Mutating a minibinder against the DNA-binding domain of primosomal protein N'

The binder covered a mostly helical surface on the primosomal protein N' 3' DNA-binding domain-containing protein from Eubacteriales. One target helix ran through this site, with a nearby loop and part of a second helix alongside, together offering a mix of nonpolar, aromatic and charged side chains. The binder was a 71-residue miniprotein with three helices.

Target sequence: MKVAMVKHKPYGKVFWFEIPEHFVGKLQPGFRVACNTARGRRYGTVVAADLDEQDVKEVMLASGATFPLSTIEATTQKVLMSAIKIPGYMARTKPSDEKIAKRFLEFYHTGQFNTNVALDDNAVLIDGYSAYLVAQKVGLTFLPAIYKEV

Starting binder sequence: SKKEILIKTDLKQFIAEVAQKIKENGGFMSASDEYEEVLVRLMHIAKKNIAKKHGVSVGYVKELFDEVLDE

All structures and outcomes here were computed, and none was measured in an assay. Each design added mutations to the best binder so far, called the parent sequence, and was compared with it.

F28E/D66F rendered the binder far less sticky toward the target in the prediction. Binder F28, in the loop after the first helix, had rested against target I100, F104, V134 and K137, whereas the glutamate made no lasting contact. Binder M29 picked up contacts with target I100 and F104, but binder E36 lost its salt bridge to target K137. In the third helix, F66 exchanged a hydrogen bond to target H109 for packing against target P10, H109 and T110. Replacing a ring with a charge beside a largely nonpolar patch was the likelier cause of the loss.

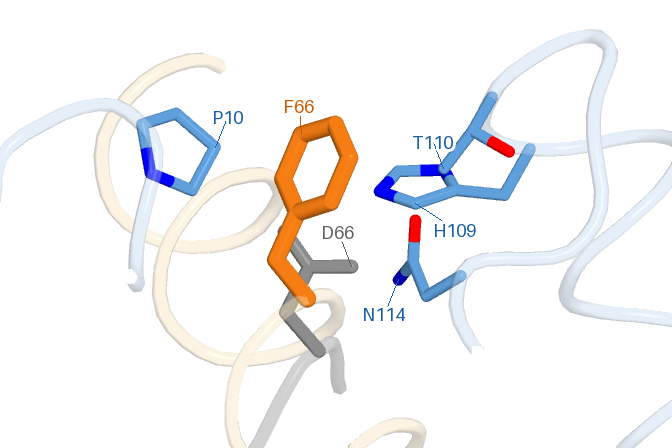
D66F near target P10, H109, T110 and N114, with the old side chain in gray, the new one in orange and target residues in blue. Here and below, any dashes link polar atoms that lie close in one sampled model; the text goes by what most predictions agree on, which may be fewer bonds.

Next came K47E/L69H, which was predicted to hurt binding badly. The variant could not be placed reliably on the target, so only the old contacts offered clues. Binder K47, in the second helix, had hydrogen-bonded to target H109. Binder L69, in the third, had lain against target K102, L105, E106 and H109, with a backbone hydrogen bond to target R103. Either mutation could have disturbed this end of the site.

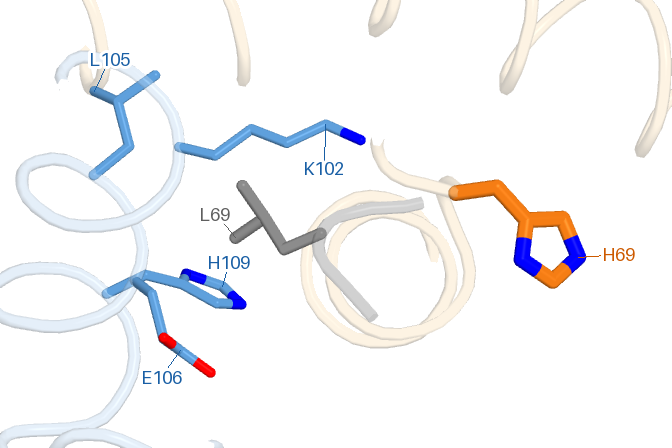
L69H laid onto the parent's pose, near target K102, L105, E106 and H109.

With D66Y/L69E, the binder was likely a much poorer one than the parent sequence, again with no trustworthy model of the complex. Tyrosine replaced the aspartate that had bonded to target H109. Glutamate put a negative charge where leucine had touched target L105 and the acidic E106, plausibly costing nonpolar contact while adding repulsion.

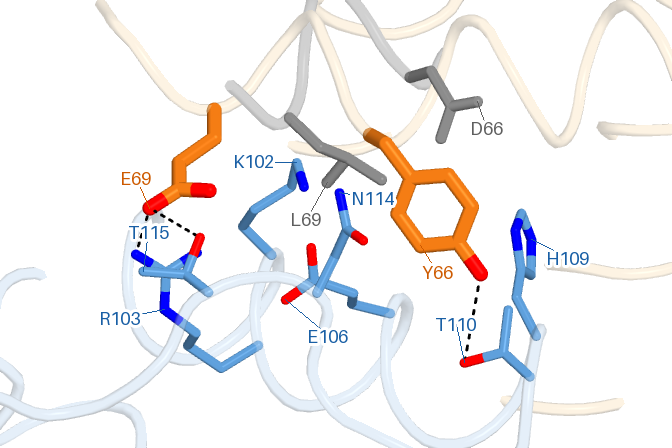
D66Y/L69E with target residues including K102, R103, E106, H109 and T110.

I15M/F65I made the binder far less sticky by prediction and left its position uncertain. Binder I15, in the first helix, had only grazed target E98, A101, K102 and L105, while binder F65, in the third, had pressed against target L105 and H109. Both replacements were hydrophobic, which suggested that shape mattered too: a short, branched isoleucine cannot fill the space of a flat ring.

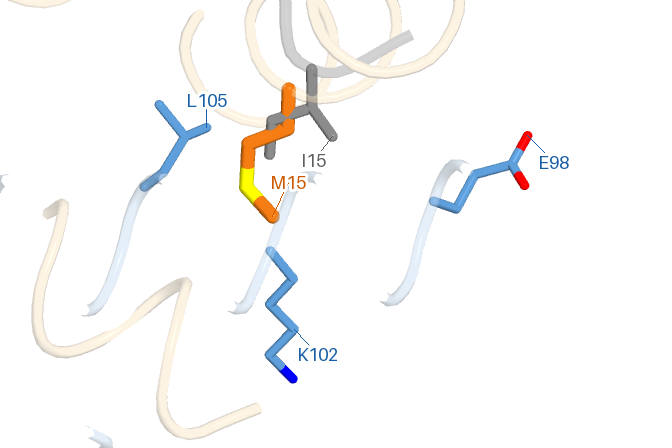
I15M near target E98, K102 and L105.

Consider F28P/D70T, which was computed to weaken binding greatly. Proline at binder position 28 kept contact with target I100 but no longer reached F104, V134 or K137. Threonine removed the negative charge that binder D70 had held near target E106. Elsewhere, binder E36 gained a hydrogen bond to target Y108, and binder D66 lost its bond to target H109. Any relief of repulsion was apparently too small to pay for the missing ring.

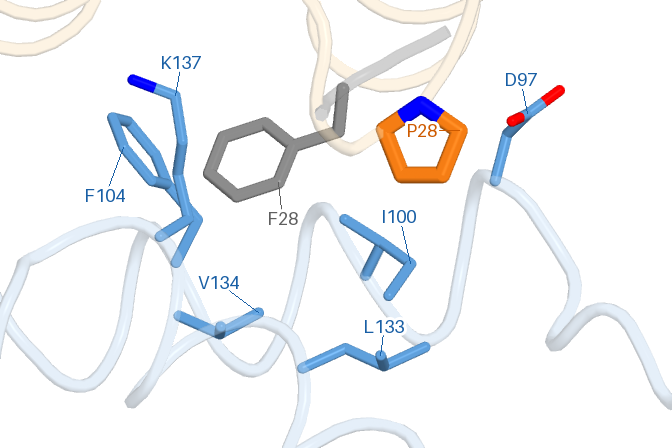
F28P with target residues including I100, F104, V134 and K137.

A31V/D66L gave what was likely a better binder than the parent sequence. In the loop, binder V31 kept the backbone hydrogen bond that alanine had made to target K137. Binder L66 gave up the aspartate's hydrogen bond to target H109 and instead nestled against target P10, H109 and T110, while binder E67 gained a salt bridge to target K9. Leucine plausibly suited the rings and the threonine methyl group here, though the two mutations were not tested separately. F66 had touched the same residues, a further hint that F28E had caused the earlier loss. Both mutations were carried forward into the new parent sequence.

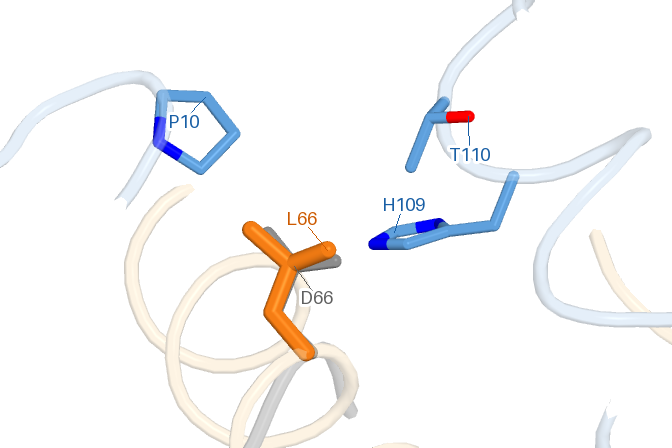
D66L near target P10, H109 and T110.

A19R/K23D, both in the first helix, left the binder far less sticky in the model. Binder A19 had sat against target D97 and E98, and the arginine formed a salt bridge with E98. Binder K23 had brushed target D97, but the aspartate made no persistent contact. Binder F28 gained contacts with target A101, L105 and Y108, while binder F14, I15 and V18 lost theirs with target L105, K102 and A101, respectively. The bulky arginine, or the new acid near target D97, may have displaced the helix at a cost that the salt bridge could not cover.

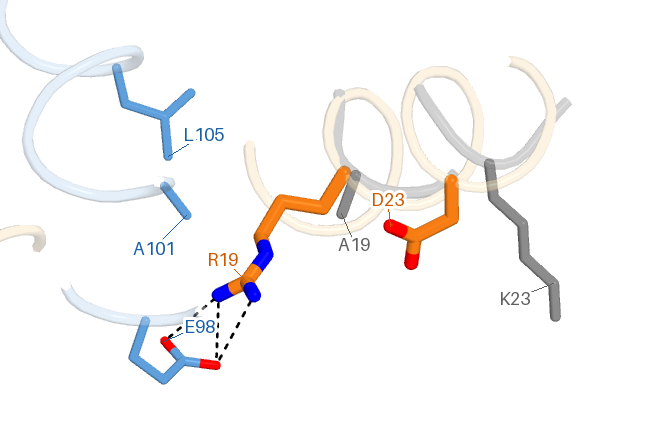
A19R/K23D with the old binder laid onto the new pose, near target E98, A101 and L105.

Then came I22F/F28Y, which was predicted to help binding. Binder I22, in the first helix, had contacted target A101, and phenylalanine extended that reach to target I100 and F104. Binder Y28 kept the old ring's contacts with target I100, F104, V134 and K137. Binder I15 shifted from target K102 to L105, and binder V40 lost contact with target F104. Two aromatic rings probably covered this nonpolar patch more fully, although neither mutation could be credited alone. Both joined the parent sequence.

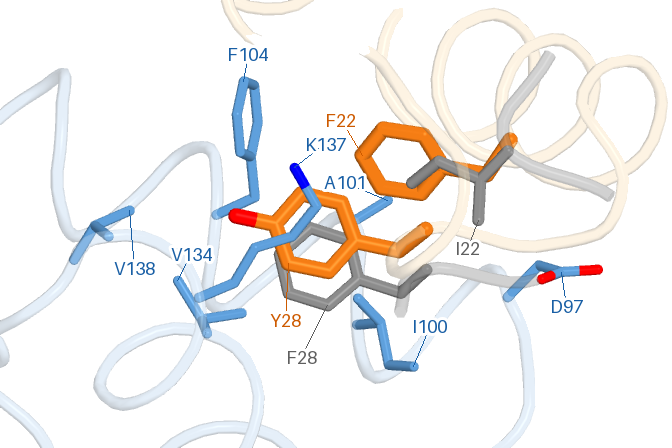
I22F/F28Y with target residues including I100, A101, F104, V134 and K137.

K23Y/E36R yielded a likely poorer binder than the parent sequence. Tyrosine at binder position 23 only skimmed target D97, as lysine had. In the second helix, binder R36 still touched target F104, but the glutamate's salt bridge to target K137 gave way to two positive charges side by side. That reversal was the most plausible cause, despite added contacts from binder M29 and V40.

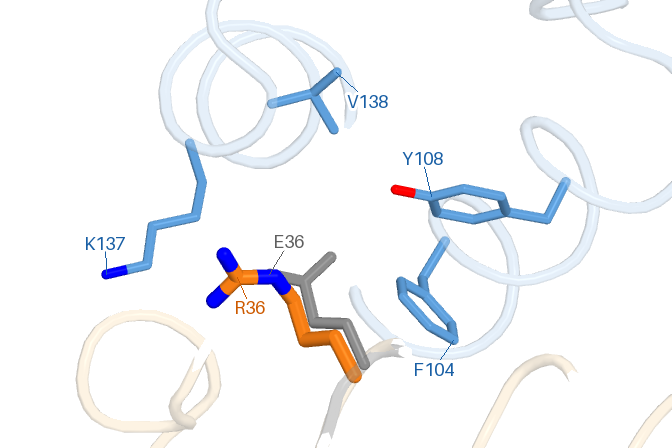
E36R near target F104, Y108, K137 and V138.

F65M/L69D rendered the binder much less sticky, according to the prediction. Binder M65 retained the contacts with target L105 and H109. Binder D69, however, only grazed target K102, losing leucine's packing on target L105 and E106 and its backbone bond to target R103. Binder L66 moved from target H109 to N114, and binder K62 lost its backbone bond to target H109. The short, charged aspartate seemed unable to hold the third helix in place.

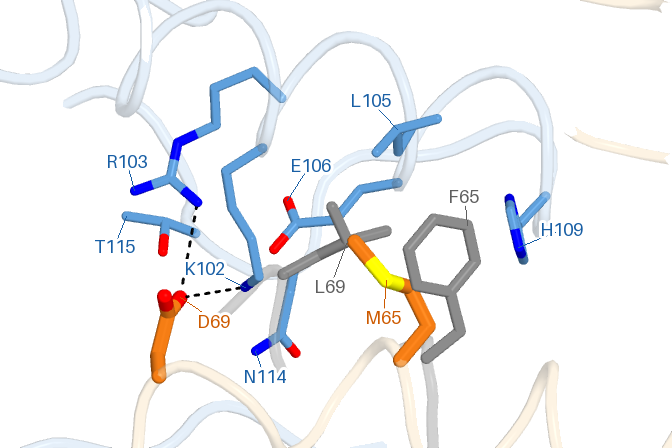
F65M/L69D with the old binder laid onto the new pose, near target residues including K102, R103, L105, E106 and H109.

Now take D33H/V68I, which left predicted binding about the same. Before and after mutation, binder position 33 was only marginally in contact with target K137, and position 68 with target K102. Binder V40 regained contact with target F104. These peripheral side chains probably had little to gain or lose, and the parent sequence was retained.

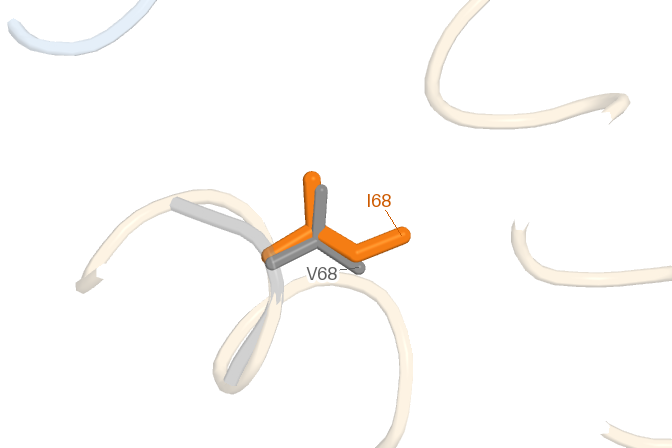
V68I, with no target residue close enough to be drawn.

With M29L/L69H, the result was likely a far poorer binder than the parent sequence. Binder L29 leaned on target K137 just as methionine had. Binder H69 touched target K102, R103 and E106 and hydrogen-bonded to R103 and E106, but it lost target L105. Binder K62 lost its backbone bond to target H109, and binder L66 lost its packing there. The new polar bonds apparently could not replace the fit of leucine.

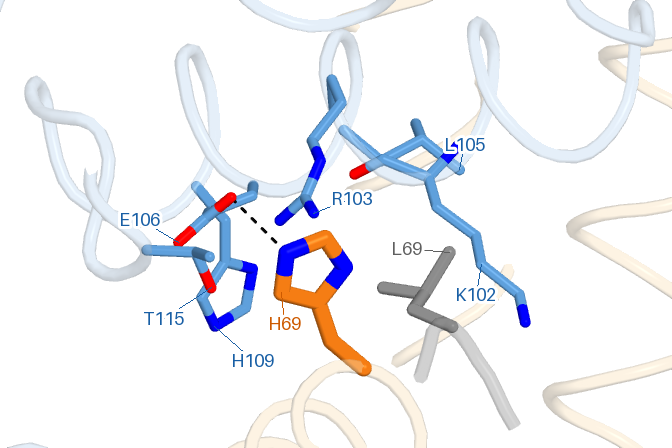
L69H with target residues including K102, R103, L105, E106 and H109.

Y28R/K62Q made the binder far less sticky in the computation, and no dependable binding mode emerged. Arginine would have brought a positive charge to the nonpolar patch that binder Y28 had covered, next to target K137. Binder K62, in the third helix, had contacted target H109 and bonded to it through the backbone, so its replacement may also have contributed.

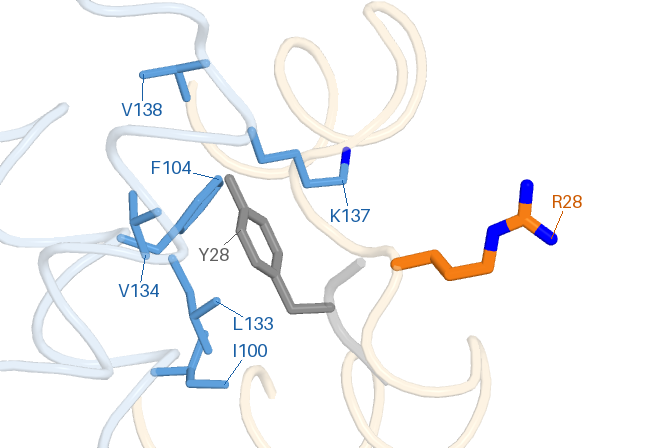
Y28R laid onto the parent's pose, near target residues including I100, F104, V134 and K137.

Turning to A19Y/Y28E, this pair was expected to hurt binding severely, and the complex could not be modelled with confidence. Tyrosine added bulk where binder A19 had fitted against target D97 and E98. Glutamate again removed the ring at binder position 28. With both acidic and basic replacements appearing in much weaker predicted binders, that position seemed to depend more on aromatic packing than on charge.

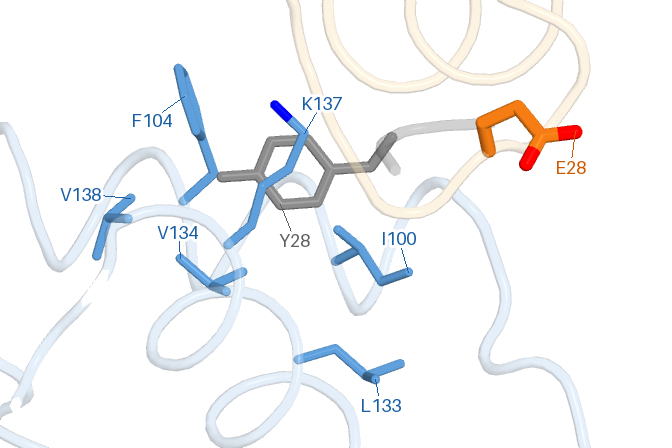
Y28E laid onto the parent's pose, near target residues including I100, F104, V134 and K137.

I15K/E71A produced a likely much poorer binder than the parent sequence. Binder I15 had rested on target L105, whereas lysine only brushed target E98 and L105. The binder's last residue, E71, had made a backbone hydrogen bond to target K102, and alanine kept no stable contact. Binder L69 lost its hold on target K102 and R103, and the salt bridge from binder E36 to target K137 disappeared. Such scattered losses suggested a general loosening, but did not reveal which mutation caused it.

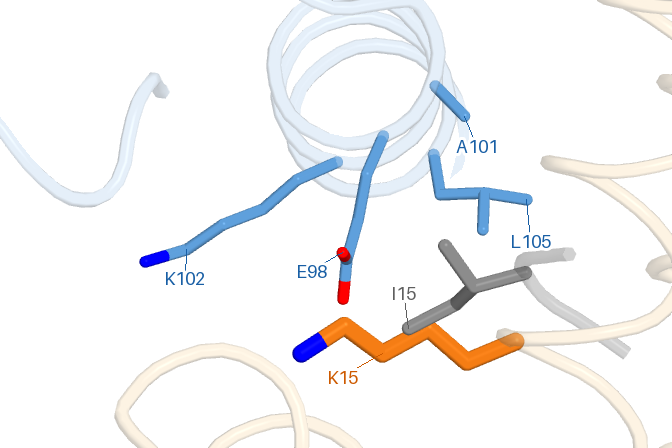
I15K near target E98, A101, K102 and L105.

M29A/V40A rendered the binder neither more nor less sticky in the prediction. Binder A29 made only slight contact with target K137, where methionine had packed. In the second helix, binder A40 still reached target Y108, and binder E36 gained a hydrogen bond to that residue. Neither larger side chain seemed essential, which also pointed to L69H as the likelier problem in M29L/L69H. The parent sequence stayed unchanged.

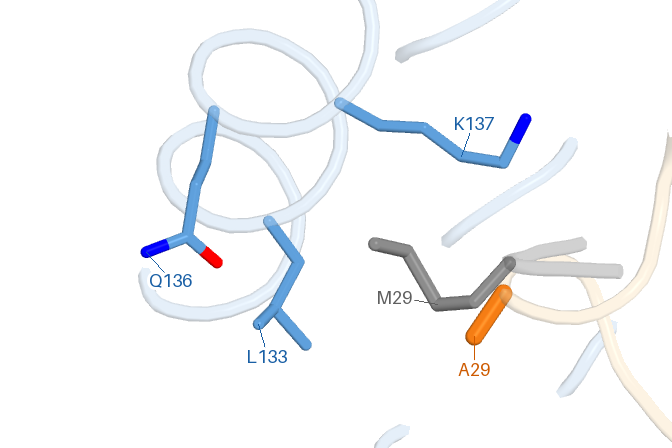
M29A near target L133, Q136 and K137.

The best design overall carried I22F/F28Y/A31V/D66L. It had a confidently modelled interface and was predicted to bind far better than the starting sequence.

Final binder sequence: SKKEILIKTDLKQFIAEVAQKFKENGGYMSVSDEYEEVLVRLMHIAKKNIAKKHGVSVGYVKELFLEVLDE

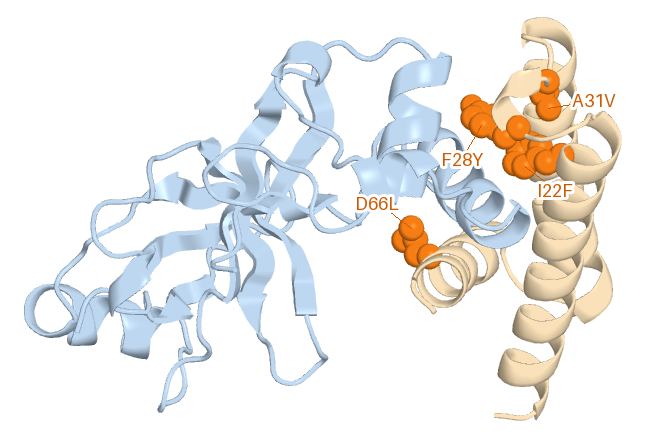
The final complex, with the target in pale blue, the binder in pale orange and the side chains that differ from the start as orange spheres.

Because mutations came in pairs, the lessons for single positions were inferences. The predictions favored aromatic rings at binder positions 22 and 28, over the patch formed by target I100, A101, F104 and V134. They also favored nonpolar cover for target L105 and H109, supplied by binder F14, I15, V18, M43, F65, L66 and L69. Around that core, they preferred a small residue at binder position 19 and an acid at position 36 facing target K137, and valine at position 31 kept a backbone bond to that lysine. Binder positions 29, 33, 40 and 68 tolerated the changes seen in the neutral designs.

The predictions disfavored charge or proline at binder position 28, polar or charged residues at 69, bulk at 19 and a positive charge at 36, and no design that altered I15 or F65 held up. On this surface, they generally favored preserving well-fitted nonpolar contacts over trading them for a new hydrogen bond or salt bridge.